# Side-chain replacements in an antibody Fv designed against profilin

Target, profilin from Schizosaccharomyces pombe: MSWQAYVDTSLLGTGKIDRAAIVSRAGDSVWAASAGFNLSPQEIQGLAAGFQDPPSMFGTGIILAGQKYITIRAEGRSIYGKLQKEGIICVATKLCILVSHYPETTLPGEAAKITEALADYLVGVGY

Starting antibody Fv: VH: EVQLVESGAEVKKPGSSVKVSCKASGYTFTYYGNHWVRQAPGQGLEWMGGIIPLLLLKYYAQKFQGRVTITADESTSTAYMELSSLRSEDTAVYYCARLYYSKGNRIDVWGQGTTVTVSS VL: QSALTQPASVSGSLGQSVTISCTGTSSDVGDIRHVSWYQQHPGKAPNLMIYETNRQSGVSNRFSGSKSGNTASLTISGLQAEDEADYYCSSLDPNLSIVFGGGTKLTVL

Co-folded model of the target and the binder:
């Protein structure tokens, strides 16, 4: 299965996540992204750096696709943020970072559950 | 208590199809993989494929590609495995099983097995 | 499912220890990932014993798993009559397949 198929089927296809991307763990390339979810080189580099020092994300926030999210959780492989009633779920694996945006109609726990489940699967198959 | 209960034994003719059901209880059905493993008489375990309903992921062993279809009904917490174009060598016990891929390849719950006999 | 090699049979006397090996092939699939071990008595479904090096809940501490390089091992100490069964290893193939070894029949003498 291609990286774009994970974005399109496992994240967007659930109907709970409206924008998503998969980027390299190093923060140097976008492997797949939903239409219009444009992550800049600076944004993905900053996100990857955040996984090396998660507490720092509480000070800087999470900046993705031109939006700043208030960090509500940053520990281990998981960095979550909110912007009003929407939010962002970022989960790192060994080789990549999953990025899911959820709209106000999605419970944050549902978006987190889906994104964390895909991360578990990717780790399980070697990523 | 986590359980997988499979449908009953089947006797089939060559060229026909079989569809085995696997009803899950005691856990969040969509989160885990539902996998199918068969065992011919006197033989070892053979993985056929699986589905992860939450992630909308399906995958099939290459040997069975084109003959096996695995589906899930989330409203009844039931998975199905359909094997078409049956041959005598498809005579086996068919197990459904739960995969918990967090912390690895952990197939921790197995159905009781469904015996499918293909005879002319 | 030919990527994992197990001996066809092993035997041991009551009270002794036995080790069952599981070796992956060396062609880019050579690093065994997430190895798990299953016990199967005749007429019964397989039962998970070991995942990675952890015992499944309810499994006797006589069972232990280890891995060195491309070989995983299941060790059963203090052999008892009920340990007589078939044992299978399993791993995830990098091509997103689950693979089982051919199985090992353990005979308790």
């Amino acid at each position: 299965m291609s990286w774009q198929a994970y974005v399109d089927t496992s994240l967007l296809g659930t109907g709970k996540i409206d924008r998503a991307a998969i980027v390299s763990r190093a923060g140097d390339s976008v492997w797949a992204a939903s239409a219009g979810f444009n992550l800049s080189p600076q944004e993905i580099q900053g996100l990857a750096a955040g996984f090396q020092d998660p507490p720092s994300m509480f000070g800087t926030g999470i900046i993705l696709a031109g939006q700043k999210y208030i960090t509500i959780r940053a520990e281990g492989r998981s960095i979550y943020g909110k912007l009003q009633k929407e939010g962002i779920i970022c989960v790192a694996t060994k080789l990549c970072i999953l990025v899911s945006h959820y709209p106000e109609t999605t419970l944050p726990g549902e978006a987190a559950k889906i994104t964390e489940a895909l991360a578990d699967y990717l780790v399980g198959v070697g990523y | 208590e986590v359980q997988l209960v499979e449908s009953g034994a089947e006797v089939k003719k060559p060229g026909s199809s079989v569809k085995v059901s696997c009803k899950a209880s005691g856990y969040t059905f969509t989160y885990y993989g539902n996998h199918w493993v068969r065992q011919a008489p006197g033989q070892g375990l053979e993985w056929m494929g699986g589905i992860i309903p939450l992630l909308l992921l399906k995958y099939y062993a290459q040997k069975f590609q084109g003959r096996v279809t695995i589906t899930a009904d989330e409203s009844t917490s039931t998975a199905y495995m359909e094997l078409s174009s049956l041959r005598s060598e498809d005579t086996a016990v068919y197990y459904c099983a739960r995969l918990y891929y967090s912390k690895g390849n952990r197939i921790d719950v197995w159905g009781q097995g469904t015996t499918v006999t293909v005879s002319s | 499912q030919s990527a994992l090699t197990q001996p066809a049979s092993v035997s041991g006397s009551l009270g002794q220890s036995v080790t069952i090996s599981c070796t992956g092939t060396s062609s880019d699939v050579g690093d065994i990932r997430h190895v798990s071990w299953y016990q199967q008595h005749p007429g019964k479904a397989p039962n998970l014993m070991i995942y990675e090096t952890n015992r499944q809940s309810g499994v006797s501490n006589r069972f232990s798993g280890s891995k060195s390089g491309n070989t995983a091992s299941l060790t059963i100490s203090g052999l008892q009559a009920e340990d007589e069964a078939d044992y299978y290893c399993s791993s995830l193939d990098p091509n997103l397949s689950i693979v089982f070894g051919g199985g090992t029949k353990l005979t308790v003498l």

The site was a largely helical surface of profilin, formed by residues between Met1 and Thr14 and between Lys113 and Gly126. Numbering is sequential along each chain; antibody residues are marked VH or VL, and unmarked residues belong to profilin. All structures and all effects on binding described here were computed, not measured.

In the starting model, VH Leu55 lay against Ser10, Ala117 and Leu118, within a run of four CDR-H2 leucines. VH Ile52, VH Leu57, VH Tyr59, VH Tyr101 and VL Leu96 surrounded Tyr121. VH Tyr31 hydrogen-bonded to Asp120, and the light chain covered Gly124 and Val125. Each candidate was compared with the parent sequence, the best design up to that point, and its replacements were discarded unless stated otherwise.

## CDR-H2 and CDR-H1 along the helices

Replacing VH leucine 56 with glutamine was predicted to impair binding. The leucine had rested on Gly13, whereas the glutamine hydrogen-bonded to that residue's backbone. VH Tyr31 also moved its hydrogen bond from Asp120 to Lys113. The new polar contacts may not have repaid the cost of stripping water from an amide.

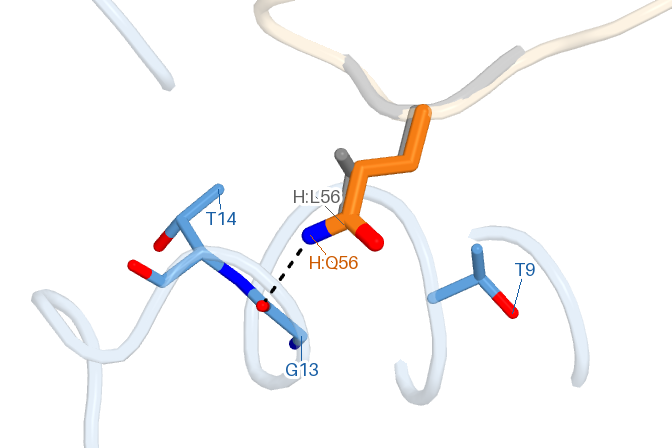
VH leucine 56 (gray) to glutamine (orange), with profilin Thr9, Gly13 and Thr14 in blue. Only one of the repeated predictions is pictured each time, with dashes for its possible hydrogen bonds; the text goes by what most predictions agree on, which may be fewer bonds.

VH leucine 55 to tyrosine, with VH serine 102 to histidine, was predicted to impair binding severely. The leucine had fitted between the helices and the serine had touched Asp120, but the candidate could not be placed reliably on profilin. Tyrosine may have been too bulky for that space, although the histidine could also have contributed.

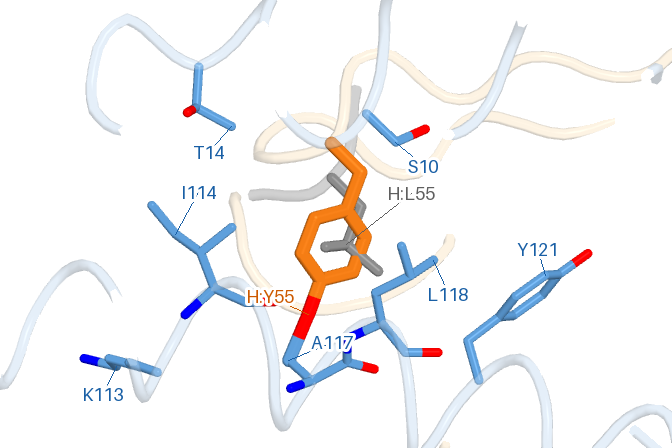
VH leucine 55 to tyrosine, with nearby profilin residues including Ser10, Ala117 and Leu118.

A candidate combining VH tyrosine 31 to phenylalanine and VL proline 94 to arginine was predicted to impair binding. Lacking the hydroxyl, phenylalanine lost the hydrogen bond to Asp120; it also left Ala117, retaining only Lys113. The arginine found no stable partner where the proline had grazed Val125. Either the missing bond or a less constrained CDR-L3 could explain the result.

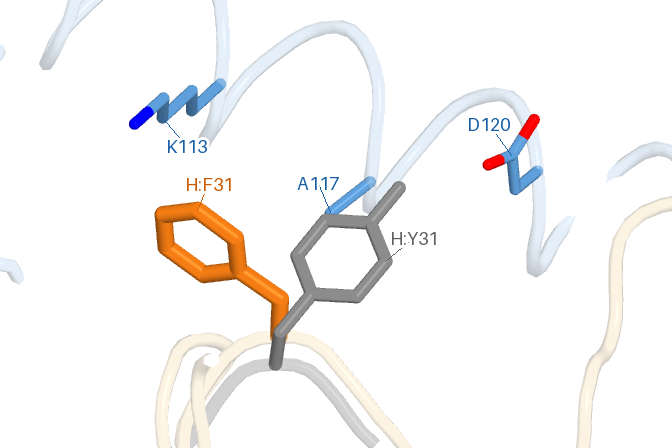
VH tyrosine 31 to phenylalanine, beside profilin Lys113, Ala117 and Asp120.

## CDR-H3 and the stretch from Asp120 to Val125

Together, VH serine 102 to arginine and VH arginine 106 to isoleucine were predicted to improve binding. Where serine had simply touched Asp120, the longer, positively charged arginine formed a salt bridge with it. VH position 106 had no lasting target contact before or after. Charge pairing was the likelier explanation, though neither replacement was tested alone. Both entered the parent sequence.

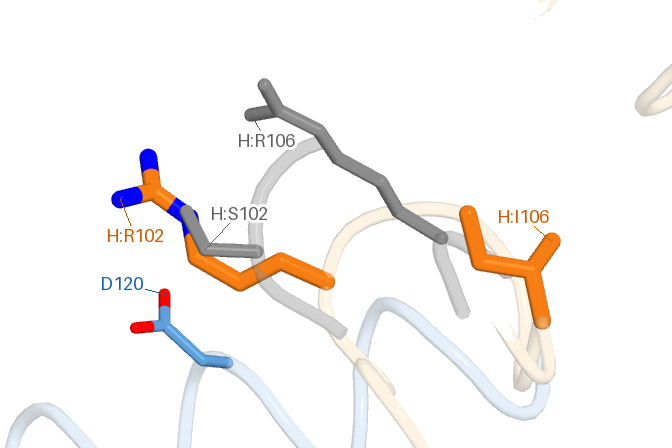
VH serine 102 to arginine and VH arginine 106 to isoleucine, with profilin Asp120.

Returning VH arginine 102 to serine, alongside VL aspartate 93 to glycine, was predicted to impair binding. The salt bridge gave way to a marginal contact, and VH Tyr31 also lost its bond to Asp120. The glycine only brushed Val125. This was consistent with a useful salt bridge, although added flexibility in CDR-L3 may have mattered too.

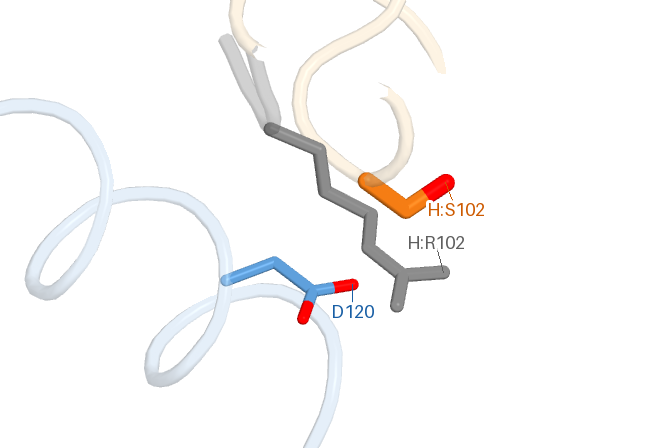
VH arginine 102 to serine, beside profilin Asp120.

VH asparagine 105 to methionine and VH isoleucine 107 to methionine left predicted binding about the same. VH position 105 traded a hydrogen bond to the Gly124 backbone for nonpolar contact with Tyr121 and Val125, while VH position 107 stayed off the target. VH Tyr31 lost its hold on Ala117 and Asp120, so gains and losses may have cancelled.

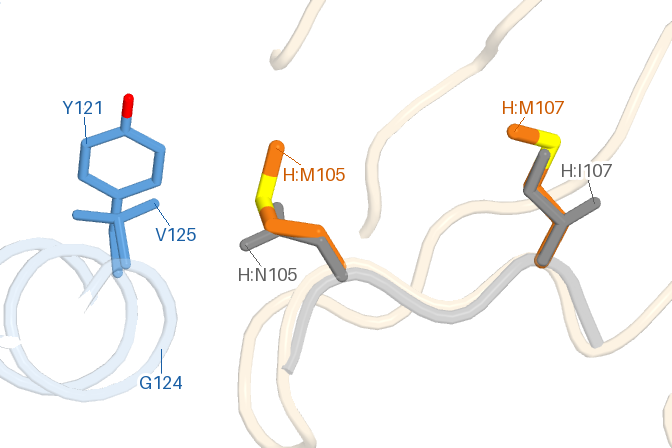
VH asparagine 105 and VH isoleucine 107, each to methionine, with profilin Tyr121, Gly124 and Val125.

The single replacement of VH asparagine 105 to glycine was predicted to improve binding. The hydrogen bond to Gly124 disappeared and nothing replaced it, so the contacts did not explain the gain. Glycine may have allowed a less strained loop conformation. This candidate became the parent sequence.

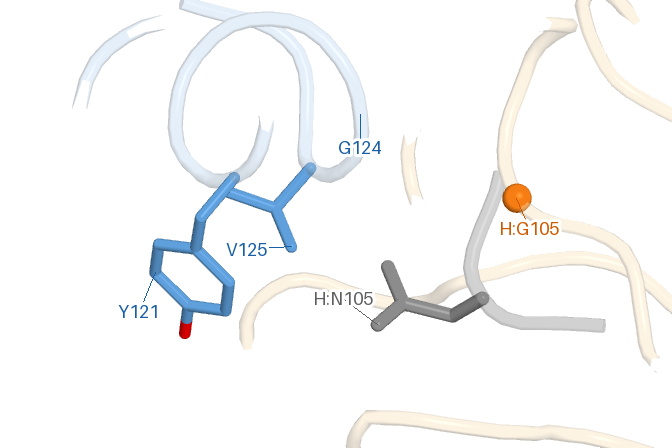
VH asparagine 105 to glycine, near profilin Tyr121, Gly124 and Val125.

## Loops around the helix from Lys113 to Tyr121

VH leucine 54 to isoleucine, paired with VL proline 94 to serine, was predicted to impair binding. Isoleucine kept the contacts with Lys113 and Ile114, and the serine's backbone hydrogen-bonded to Tyr6 and Tyr121. However, VH Leu57 left Tyr6 and VH Tyr59 lost its hydrogen bond to Tyr121, suggesting that the new bonds came at the expense of existing interactions.

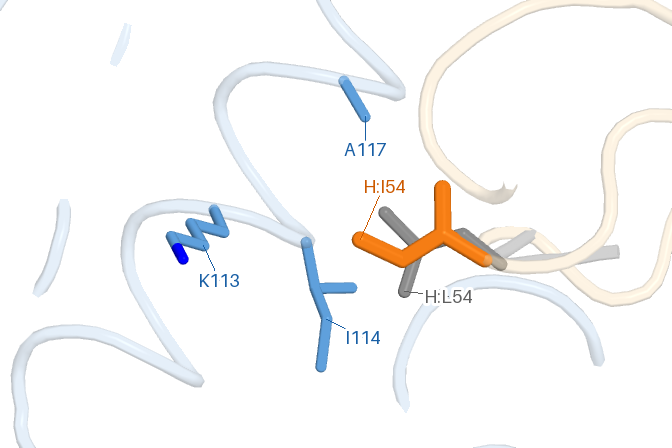
VH leucine 54 to isoleucine, beside profilin Lys113, Ile114 and Ala117.

Changing VH leucine 55 to asparagine and VH tyrosine 101 to phenylalanine was predicted to impair binding greatly. No dependable model of the complex emerged. A polar amide would poorly suit the leucine's place against Ala117 and Leu118, although the loss of the tyrosine hydroxyl from the ring beside Tyr121 could not be excluded as a cause.

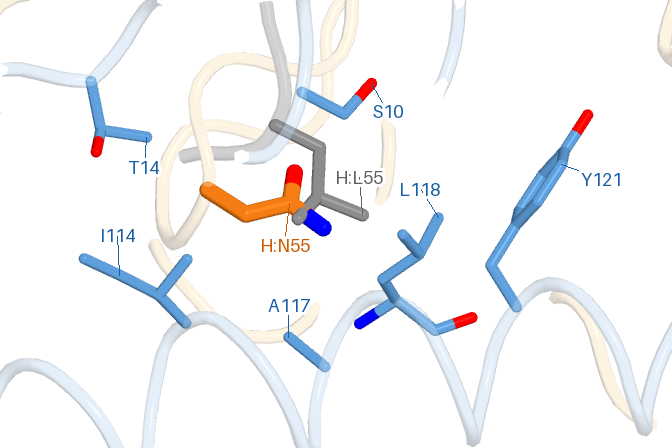
VH leucine 55 to asparagine, with profilin residues including Ser10, Ala117 and Leu118.

The pair VH tyrosine 101 to isoleucine and VH glycine 104 to leucine was predicted to impair binding. Isoleucine kept Tyr121 and added Ala117 and Asp120, while leucine reached Tyr121 from a position that had only skimmed Gly124. VH Tyr59 again lost its bond to Tyr121, and VH Leu57 its contact with Tyr6. Extra hydrophobic bulk may have disturbed an already well-covered region.

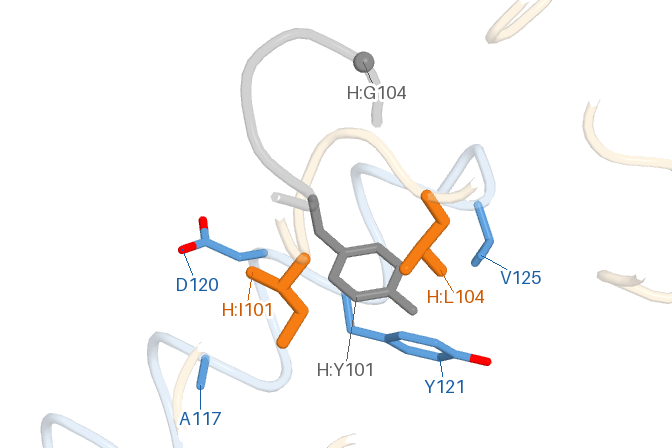
VH tyrosine 101 to isoleucine and VH glycine 104 to leucine, with profilin Ala117, Asp120, Tyr121 and Val125.

On its own, VH leucine 54 to isoleucine was predicted to impair binding. Both isomers touched Lys113 and Ile114, but neighbouring contacts shifted: VH Leu55 gained Tyr121, VH Leu56 gained Thr14 and VH Leu57 lost Tyr6. Branching nearer the backbone may have repositioned the loop, though the contacts gave no clear reason for a net loss.

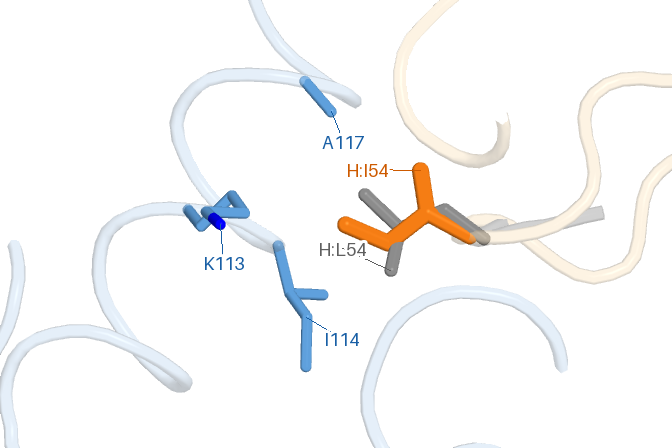
VH leucine 54 to isoleucine as a single replacement, with profilin Lys113, Ile114 and Ala117.

VH tyrosine 100 to aspartate, with VL serine 97 to asparagine, was predicted to impair binding sharply. Neither position held a stable contact with profilin in either design. Nevertheless, the hydrogen bonds from VH Tyr31 to Asp120 and from VH Tyr59 to Tyr121 were lost, which suggested an indirect effect through loop structure.

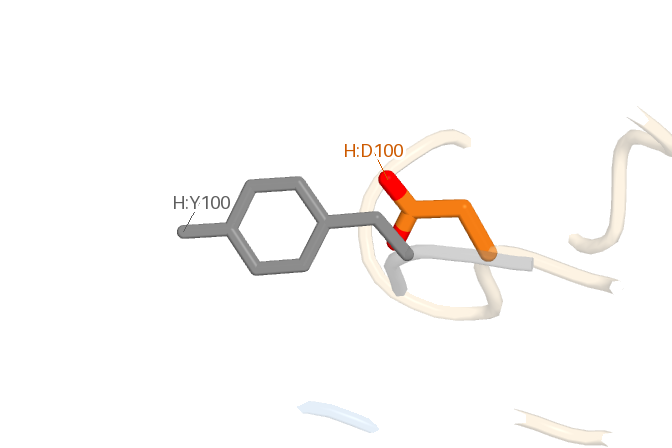
VH tyrosine 100 to aspartate, with no profilin residue close enough to be drawn.

A candidate carrying VH tyrosine 31 to lysine and VH leucine 57 to phenylalanine was predicted to impair binding severely. Its position on profilin was too uncertain to assign contacts. Lysine might have been repelled by nearby Lys113, or the rigid phenyl ring might not have fitted the leucine's place among Met1, Tyr6 and Tyr121.

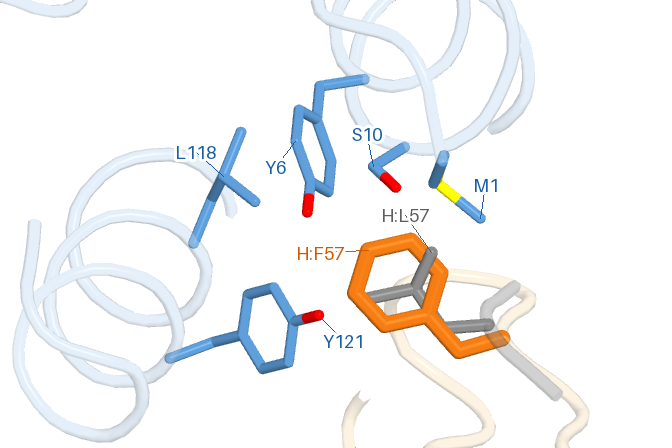
VH leucine 57 to phenylalanine, with profilin residues including Met1, Tyr6 and Tyr121.

Tested alone, VH tyrosine 100 to aspartate was predicted to impair binding slightly. The position still had no direct partner on profilin, and the contacts left the small loss unexplained. The much larger earlier loss therefore appeared to require VL serine 97 to asparagine, acting by itself or with the aspartate.

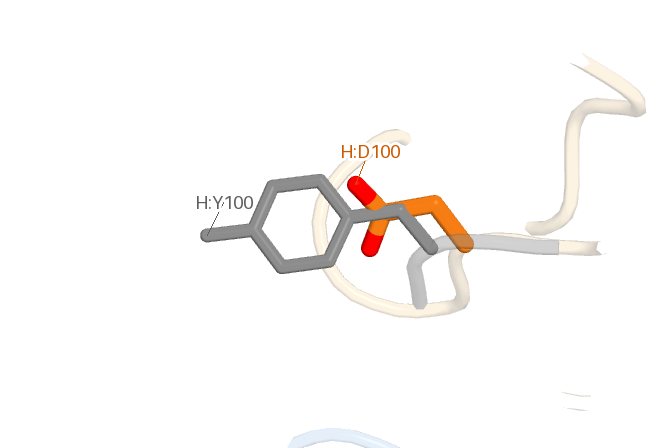
VH tyrosine 100 to aspartate as a single replacement, with no profilin residue in range.

VH leucine 54 to asparagine was predicted to impair binding greatly. The leucine had lain against Lys113 and Ile114, whereas the candidate had no credible bound arrangement. Because the two side chains are similar in size, the result pointed to a need for nonpolar character at this position.

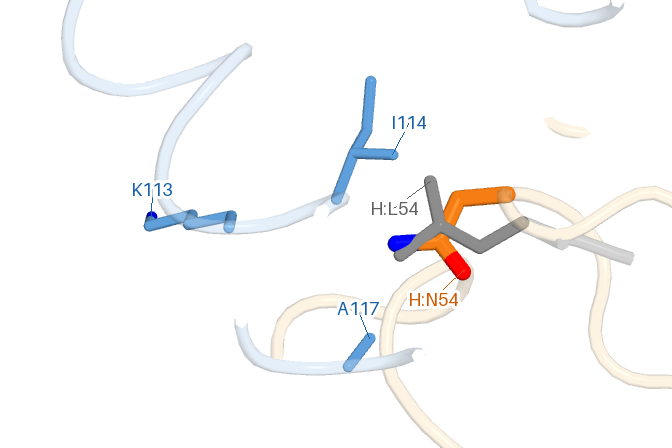
VH leucine 54 to asparagine, beside profilin Lys113, Ile114 and Ala117.

In combination, VH leucine 54 to isoleucine and VH glycine 105 to methionine were predicted to improve binding slightly. The isoleucine kept Ile114 and exchanged Lys113 for Ala117, while the methionine covered Tyr121 and Val125, which glycine had not reached. Since isoleucine alone had been unfavorable in the same parent sequence, methionine apparently made the difference, perhaps by molding its flexible side chain to this hydrophobic patch. Both replacements were carried forward.

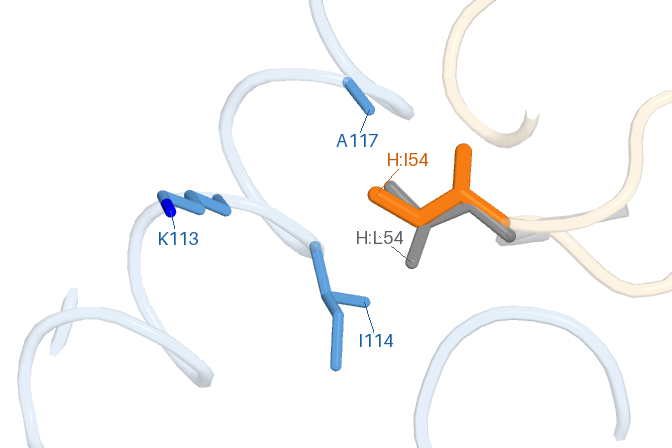
VH leucine 54 to isoleucine, shown with profilin Lys113, Ile114 and Ala117.

## Heavy-chain loops facing Ala117, Asp120 and Tyr121

VH isoleucine 52 to phenylalanine, with VH leucine 55 to glutamate, was predicted to impair binding severely. Both original residues had touched Tyr121, and the leucine also met Ser10, Ala117 and Leu118. No trustworthy complex was obtained for the candidate. Burying a charge on this mostly nonpolar surface was a plausible cause, as was crowding by the phenyl ring.

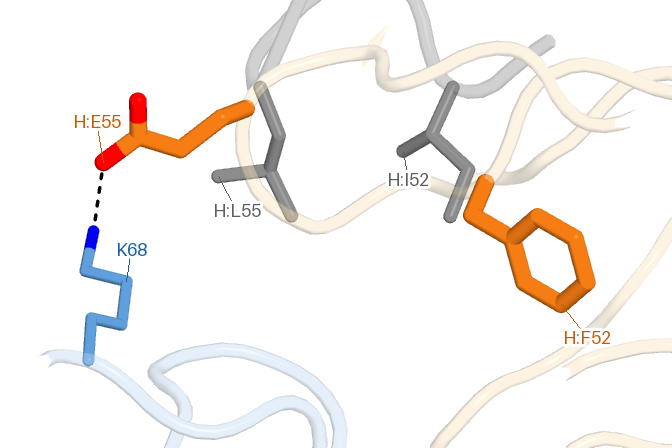
VH leucine 55 to glutamate and VH isoleucine 52 to phenylalanine, with the previous binder superimposed on the new pose and profilin Lys68 drawn.

Changing VH tyrosine 31 to serine and VH lysine 103 to arginine was predicted to impair binding. The short serine kept neither the contact with Ala117 nor the hydrogen bond to Asp120, and VH Ile54 lost Ile114. Neither basic residue at VH position 103 engaged the target.

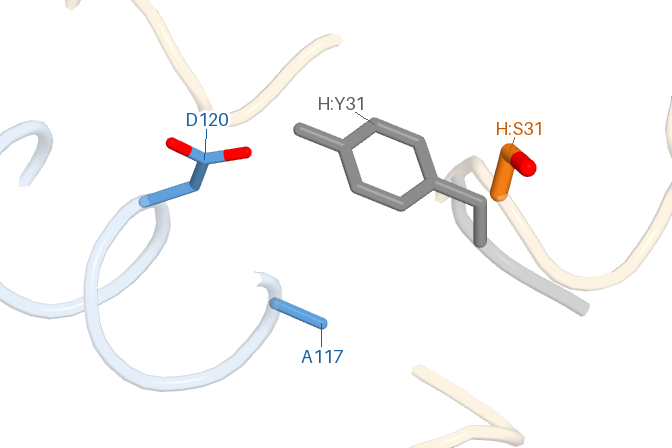
VH tyrosine 31 to serine, beside profilin Ala117 and Asp120.

By itself, VH lysine 103 to arginine was predicted to leave binding essentially unchanged. It preserved the charge, made no lasting contact and was not retained. The preceding loss was therefore probably due to the serine, whose hydroxyl lacked the reach of tyrosine's.

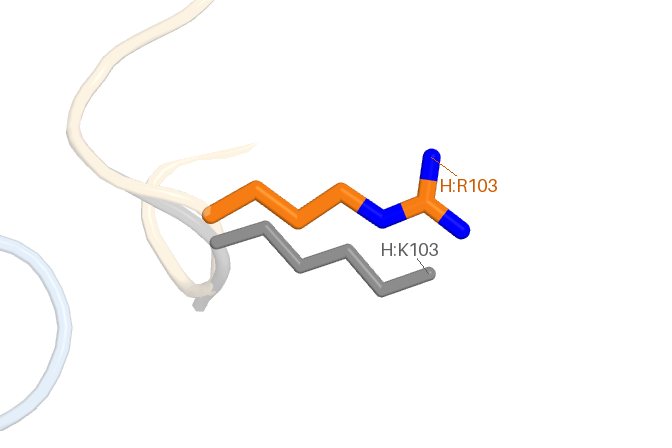
VH lysine 103 to arginine, with no profilin residue near enough to show.

## The whole interface

The best design carried four replacements, all in VH: leucine 54 to isoleucine, serine 102 to arginine, asparagine 105 to methionine and arginine 106 to isoleucine. Together they were predicted to improve binding greatly over the starting Fv, and the interface was modelled with confidence.

Final sequence: VH: EVQLVESGAEVKKPGSSVKVSCKASGYTFTYYGNHWVRQAPGQGLEWMGGIIPILLLKYYAQKFQGRVTITADESTSTAYMELSSLRSEDTAVYYCARLYYRKGMIIDVWGQGTTVTVSS VL: QSALTQPASVSGSLGQSVTISCTGTSSDVGDIRHVSWYQQHPGKAPNLMIYETNRQSGVSNRFSGSKSGNTASLTISGLQAEDEADYYCSSLDPNLSIVFGGGTKLTVL

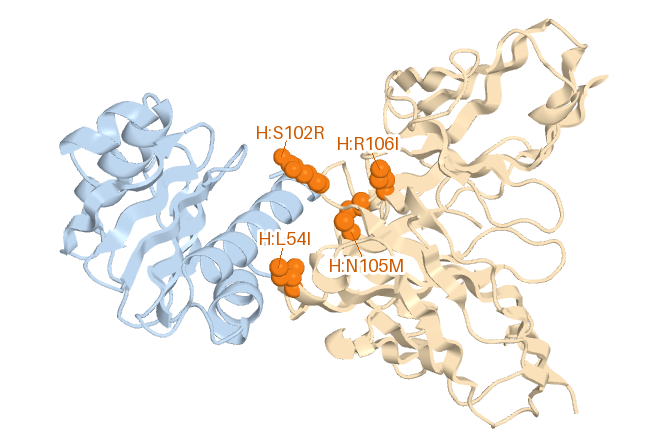
The final complex, with profilin in pale blue, the Fv in pale orange and side chains that differ from the start as orange spheres.

The predictions favored an aliphatic CDR-H2 across the two helices, with VH Ile54 on Ile114 and Ala117, VH Leu55 against Ser10, Ala117 and Leu118, and VH Leu56 over Gly13 and Thr14. Tyr121 was the center of a hydrophobic and aromatic cluster that included VH Ile52, VH Leu57, VH Tyr59 and VH Tyr101. Asp120 was best served by a hydrogen bond from VH Tyr31 and a salt bridge from VH Arg102. At VH position 105, glycine was preferred to asparagine, and methionine reaching Tyr121 and Val125 did slightly better still when paired with VH Ile54; without that methionine, leucine suited VH position 54 better.

The predictions argued against polar side chains at VH positions 54 and 56 and against giving up VH Tyr31. Every candidate with an aromatic, polar or charged residue at VH position 55 fared far worse, though each carried a second replacement. Added contacts did not reliably improve predicted binding, and loop residues with no direct target contact, such as VH Tyr100 and VL Ser97, could not be assumed free to change.